The target is a GSKIP domain-containing protein from Coemansia, or possibly one domain of it.

Target sequence: MPNFRTKKGLLEEFSTELRDHAYGIKSYTTPVVFVEQPLKAESVVILLSGTKVVVALDTSGYTARSSTNSSSVVSGTPLDKHAKKPFETLTALLLALSPEFNQAMHNLISSRLLALQETKMNQS

Starting minibinder sequence: QKEKEVLIPDIELSKLILAAFKASKDHFQEMNYEGKPGWVYPVNEKNSFFIEYLPDDKIRVIKIN

Here is the predicted structure of the unmutated complex.
Amino acid sequence: MPNFRTKKGLLEEFSTELRDHAYGIKSYTTPVVFVEQPLKAESVVILLSGTKVVVALDTSGYTARSSTNSSSVVSGTPLDKHAKKPFETLTALLLALSPEFNQAMHNLISSRLLALQETKMNQS
Amino acid sequence: QKEKEVLIPDIELSKLILAAFKASKDHFQEMNYEGKPGWVYPVNEKNSFFIEYLPDDKIRVIKIN
Repeated sequence: MPNFRTKKGLLEEFSTELRDHAYGIKSYTTPVVFVEQPLKAESVVILLSGTKVVVALDTSGYTARSSTNSSSVVSGTPLDKHAKKPFETLTALLLALSPEFNQAMHNLISSRLLALQETKMNQS
Repeated sequence: QKEKEVLIPDIELSKLILAAFKASKDHFQEMNYEGKPGWVYPVNEKNSFFIEYLPDDKIRVIKIN
């Protein structure tokens, strides 16, 4: 489990996780610490669908909220239902919010496993 | 082909598979392969991979179809 003892440690962990998940999202902003107590960082993530979400990381885990303050946000969406509970990992959060992330992750794993098989067959 | 080769993913692929397993176990299919319990990651009709989780966040992969 990551240890968020310092602002620097929190930001490094969050940045690393965002980088590791970049294959399945459109973009993300560099995480910034929102408040000192409790220590919490946020990043604006644009999902592959184009949906903007604010992802936050603190000692409770990852949470998400809508980044739009427009009236186009519809109550009862997957974001609305999942934004209130923390997820242990960024992967779990993104899977809950984004069918497109689910497909991207599955495609990447499949592609890498097939490539791994091809590499092994060429080692004789 | 009858030979089943053990495949060892690199660290990045191992992390990705481990993250997927922890976050979405339902995508993996439980299977007992050659007397060992594990999980199958189906890619397509011709390619399925048996996943065995090892200590220290390592995994072992066997192509079973």

Nothing here is measured in a lab: every structure and every outcome is a computed prediction.

What happens when the starting binder takes A19→P and V61→L together?

Prediction: The candidate is a poorer predicted binder, so the starting design remains the current lead. Position 19, in the binder's first helix, still rests against target T91, and position 61, in its fourth strand, still meets target L113. Elsewhere, binder P9 loses contact with target L116. Proline tends to disrupt helices, which makes it a plausible culprit, but the mutations are not tested separately.

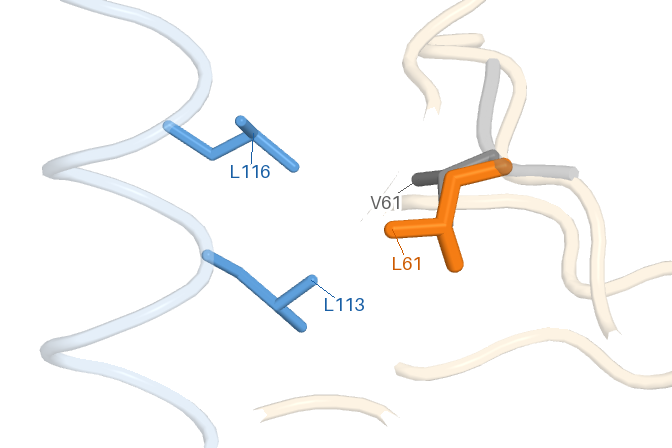
V61→L near target L113 and L116, with the old side chain in gray, the new one in orange and target residues in blue. Only one of the repeated predictions is pictured each time, with dashes for its possible hydrogen bonds; the text counts only contacts that most of the models share.

How does L16→Q, in the binder's first helix, fare?

Prediction: It is strongly disfavored by the calculation. The leucine nestles against target Y23, L108 and I109. Glutamine keeps the I109 contact and hydrogen-bonds to target Y23 and R112, but gives up L108. Binder A23 picks up target L95, while binder K15 loses its salt bridge to target D20. The likely lesson is that hydrogen bonds are a poor substitute for nonpolar packing on this oily patch.

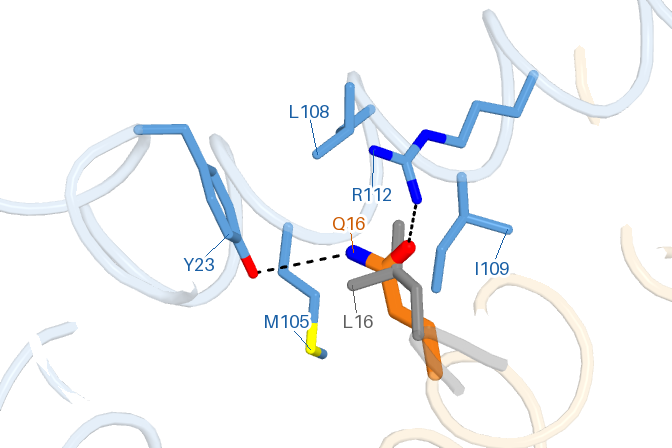
L16→Q among target Y23, M105, L108, I109 and R112.

What does A19→F do on its own?

Prediction: This makes a poorer predicted binder, and the current lead stays. Like alanine, phenylalanine leans on target T91, finding no new partner for its ring. Binder S24 gains a hydrogen bond to target N102, but binder A23 comes away from target A92. Hydrophobic bulk at position 19 may simply nudge the helix out of place.

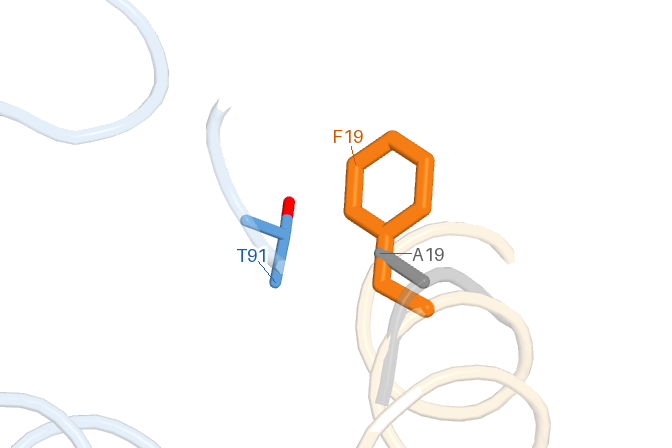
A19→F beside target T91.

What about L16→W?

Prediction: The calculation rates it about level with the current lead, and it is not kept. Tryptophan holds on to target L108 and I109 and trades target Y23 for R112, while binder E5 comes to rest on target K120. Set beside the glutamine result, this suggests that covering the nonpolar patch matters more than the exact shape of the side chain.

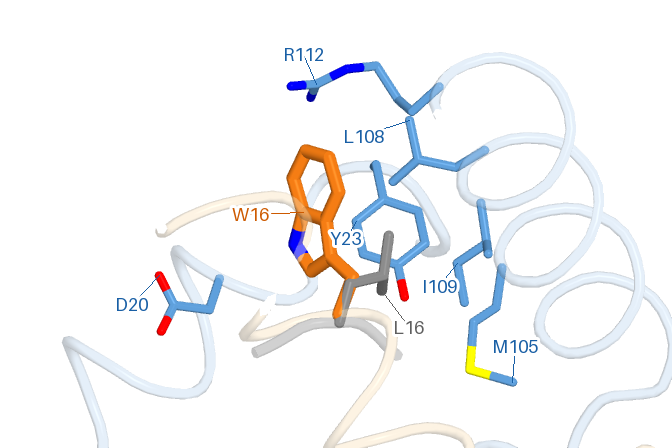
L16→W surrounded by target D20, Y23, M105, L108, I109 and R112.

How do I17→V and V43→Q perform as a pair?

Prediction: The pair is disfavored by the calculation. In the binder's first helix, I17 only grazes target I109 and L113, and valine brushes I109 alone. In the second strand, V43 sits against target S110 and L114, whereas glutamine finds no lasting partner. Binder E5 reaches target K120, but binder Y41 loses its hydrogen bond to the backbone of target H106, and binder F49 leaves target Q117. The strands appear less well seated, though either mutation could be responsible.

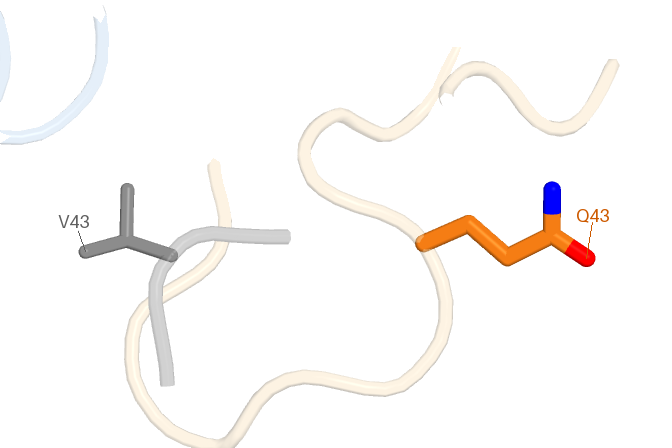
V43→Q, with the old binder overlaid on the new pose and no target residue close enough to draw.

What comes of combining L16→F with F49→R?

Prediction: The result is a much poorer predicted binder. Phenylalanine at 16 keeps leucine's partners and adds target M105. In the binder's third strand, F49 covers target L113, L114 and Q117, but arginine retains only L113. Binder H27 and V43 gain contacts with target N102 and L113 respectively, while binder D10 loses its salt bridge to target R112. Since position 16 tolerates tryptophan, suspicion falls on the charge placed against the target's leucines, although this candidate cannot prove it.

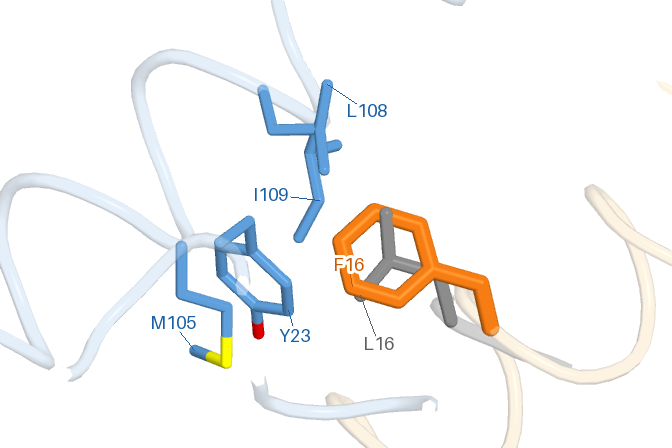
L16→F with target Y23, M105, L108 and I109.

Does N32→D, in the binder's first strand, change anything?

Prediction: The calculation is essentially indifferent, and the mutation is left behind. Neither asparagine nor aspartate makes steady contact with the target, so the added charge presumably has little to attract or repel.

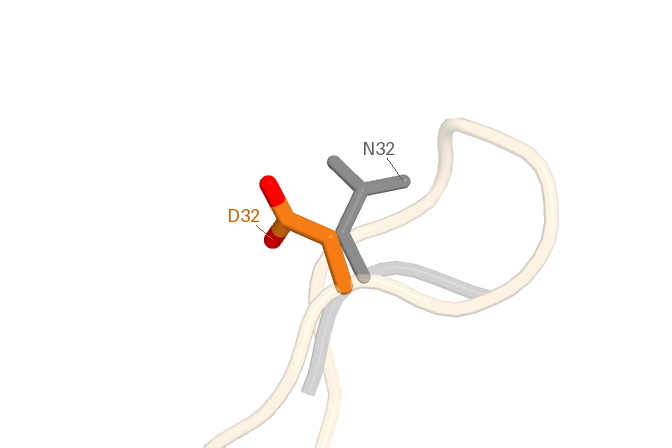
N32→D, with no target residue near enough to show.

Where do A19→R and V43→A take the design?

Prediction: Together they make a better predicted binder, which becomes the current lead. Alanine at 19 touches only target T91. Arginine keeps that contact, lies against target D20 and H21, and forms salt bridges with target E17 and D20, a natural match between a long positive side chain and an acidic stretch of helix. At 43, alanine gives up target L114 but stays on target S110, now hydrogen-bonding to it through the backbone. The smaller residue may let the strand draw closer, but the gain belongs to the pair.

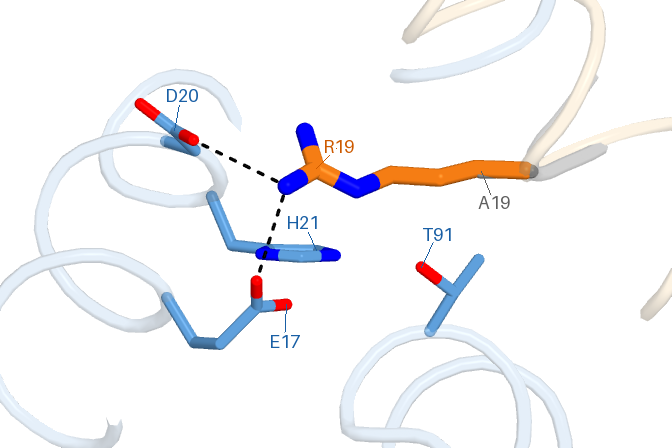
A19→R with target E17, D20, H21 and T91.

What is the effect of N65→Q at the binder's C-terminus?

Prediction: The candidate roughly ties with the current lead and is not carried forward. Neither amide has a stable partner on the target. Binder I17 slips off target L113, with little apparent consequence.

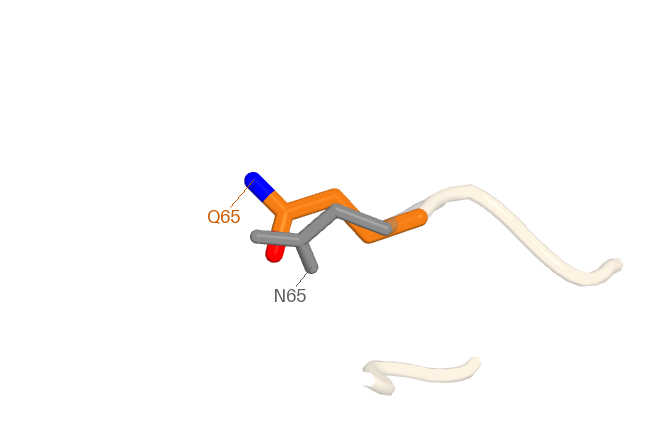
N65→Q, with no target residue within drawing range.

How does the first helix respond to A23→E?

Prediction: This mutation is favored by the calculation and joins A19→R and V43→A in the current lead. Glutamate preserves alanine's packing against target T91 and A92 and adds a hydrogen bond to T89, in the adjoining target loop. Next door, binder K22 forms a salt bridge with target E88. These polar links seem to outweigh the loss of binder I17's contact with target L113 and binder R19's with target T91.

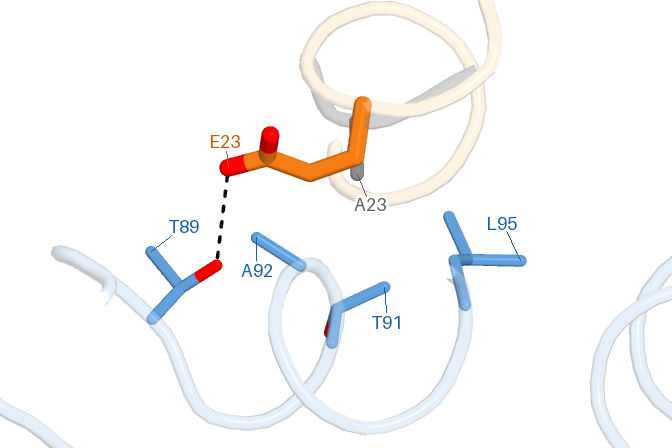
A23→E alongside target T89, T91, A92 and L95.

What happens with R19→K?

Prediction: Lysine gives a poorer predicted binder, so arginine stays. The salt bridge to target E17 survives, but the one to target D20 goes, along with the packing on target D20 and H21. Positive charge alone is apparently not the whole story: arginine's broad, flat guanidinium group can probably span the acidic residues in a way that lysine's compact tip cannot.

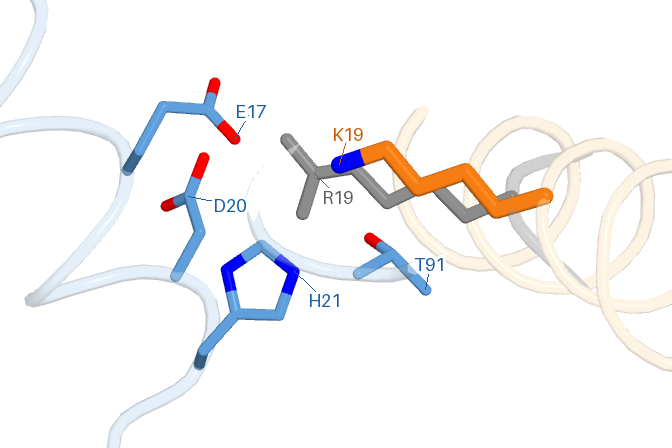
R19→K facing target E17, D20, H21 and T91.

And if R19→E is paired with S24→N?

Prediction: The calculation strongly disfavors this candidate. Glutamate at 19 forfeits the salt bridges to target E17 and D20 and only skims target H21, T91 and M105. In the loop after the binder's first helix, S24 hydrogen-bonds to target H106; asparagine bonds to target N102 instead and leans on target L95. Binder E12 no longer sits near the like-charged target D20, but that is no rescue. Reversing the charge beside an acidic patch is a likely cause, though S24→N may contribute.

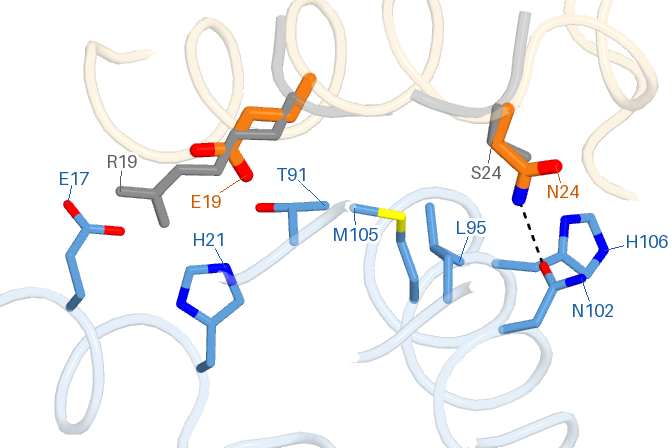
R19→E and S24→N with target E17, H21, T91, L95, N102, M105 and H106.

What do L7→I and E23→A do together?

Prediction: They yield a poorer predicted binder, and neither is retained. In the binder's N-terminal loop, L7 lies across target L116, Q117 and K120, while isoleucine reaches only L116. Alanine at 23 keeps target T91 and A92 but cannot hydrogen-bond to target T89. New contacts from binder L13 to target L116 and binder R19 to target T91 do not compensate. The result fits the earlier preference for glutamate at 23, and leaves isoleucine's share uncertain.

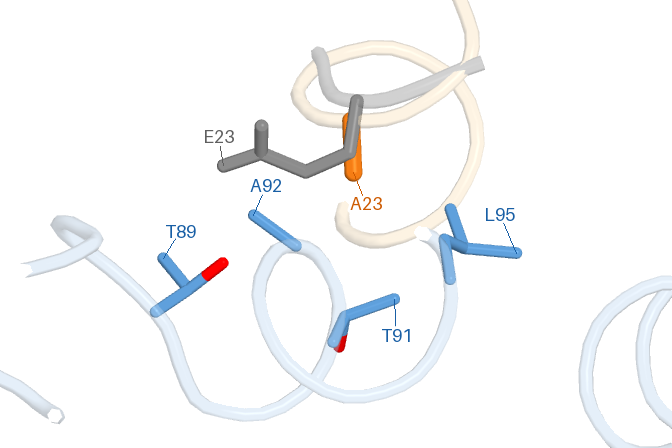
E23→A next to target T89, T91, A92 and L95.

How does the combination of I17→A and S24→N turn out?

Prediction: It falls far behind the current lead in the calculation. Alanine at 17 keeps only a faint touch on target I109, losing that on L113. Asparagine at 24 drops serine's hydrogen bond to target H106 and merely brushes target L95, N102, M105 and H106. Binder E23 gains target L95, but binder P9, R19 and K22 lose their links to target L116, H21 and E88, respectively. Such scattered changes suggest a shifted helix, perhaps because I17 supports the binder's own fold. Both candidates carrying S24→N do badly, but neither isolates it.

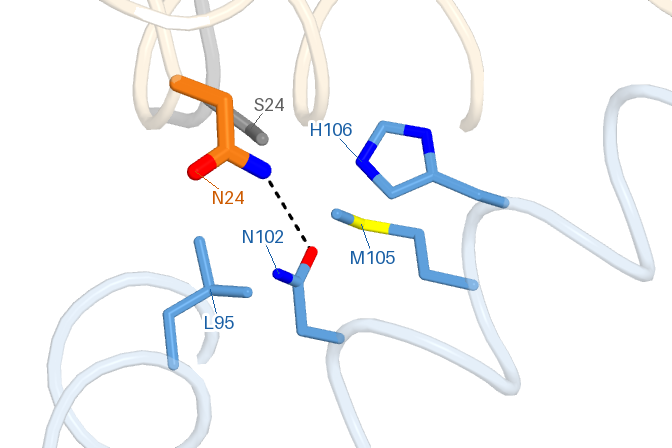
S24→N near target L95, N102, M105 and H106.

What follows from P9→A with A20→L?

Prediction: A much poorer predicted binder emerges. Binder P9, in the N-terminal loop, presses on target L116, which alanine hardly reaches. In the first helix, leucine at 20 extends alanine's contact with target M105 to H106 and I109, and binder L16 also gains M105. Yet binder R19 stops packing on target D20, binder S24 loses its bond to target H106, and binder F49 leaves target Q117. The leucine may act as a wedge, or the loop may miss proline's rigidity.

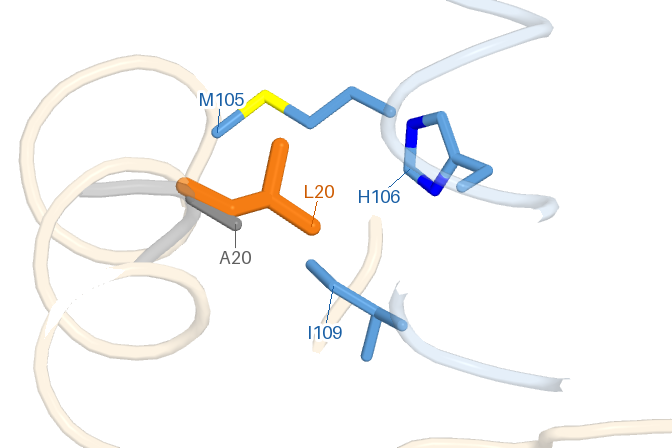
A20→L against target M105, H106 and I109.

How does the design handle D10→Y and N44→W?

Prediction: This pair is heavily disfavored by the calculation. Binder D10, in the N-terminal loop, forms a salt bridge with target R112, and N44, in the second strand, lightly touches target L114. Neither aromatic replacement makes a steady target contact. Binder I8 meets target L116, but binder L7 loses target L116, Q117 and K120. The salt bridge may help hold this loop in place, though the tryptophan could also be at fault.

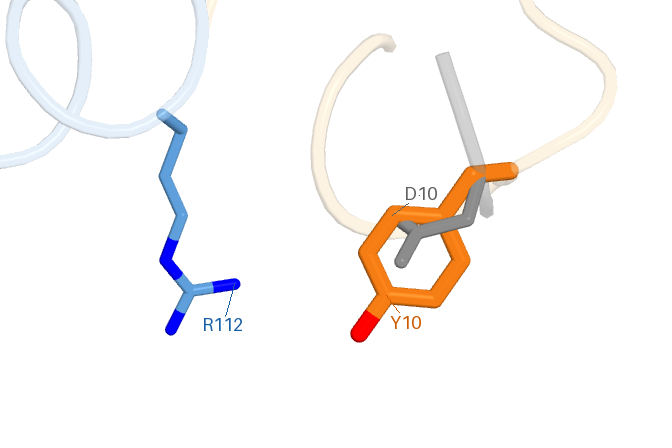
D10→Y with target R112.

The best design overall carries A19→R, A23→E and V43→A. It is a far better predicted binder than the start, and its interface is modelled with confidence.

Final sequence: QKEKEVLIPDIELSKLILRAFKESKDHFQEMNYEGKPGWVYPANEKNSFFIEYLPDDKIRVIKIN

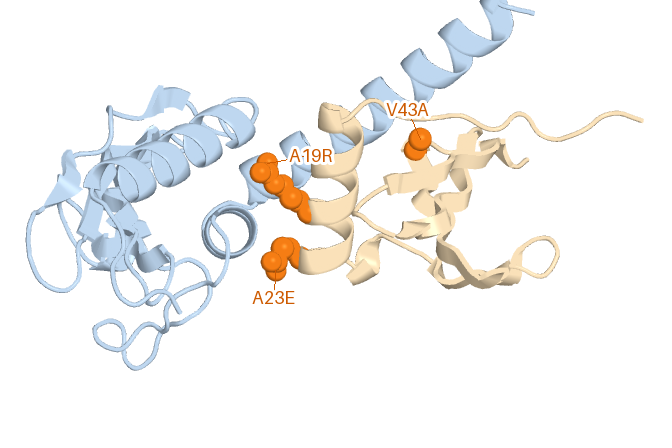
The final complex, with the target in pale blue, the binder in pale orange and the side chains that differ from the start as orange spheres.

For this target, the predictions favor a nonpolar center edged with well-matched polar groups. Binder position 16 suits leucine, or tryptophan, over target L108 and I109. Binder Y41, F49 and V61 cover target L113, with Y41 also hydrogen-bonding to target H106, while binder L7 and P9 rest on target L116. Around the edge, the calculation prefers arginine at binder position 19, facing target E17 and D20, and glutamate at 23, reaching target T89. Binder D10, K15 and K22 pair with target R112, D20 and E88. The best design also has small residues at 20, 24 and 43, though the evidence for these comes from paired mutations.

The predictions argue against glutamine at binder position 16 and against phenylalanine or lysine at 19. More tentatively, they warn against proline or an acid at 19, a charge at 49, larger side chains at 20 or 24, trimming I17, and giving up the D10 salt bridge. Conservative swaps away from the interface, as at 32 and 65, are expected to change little.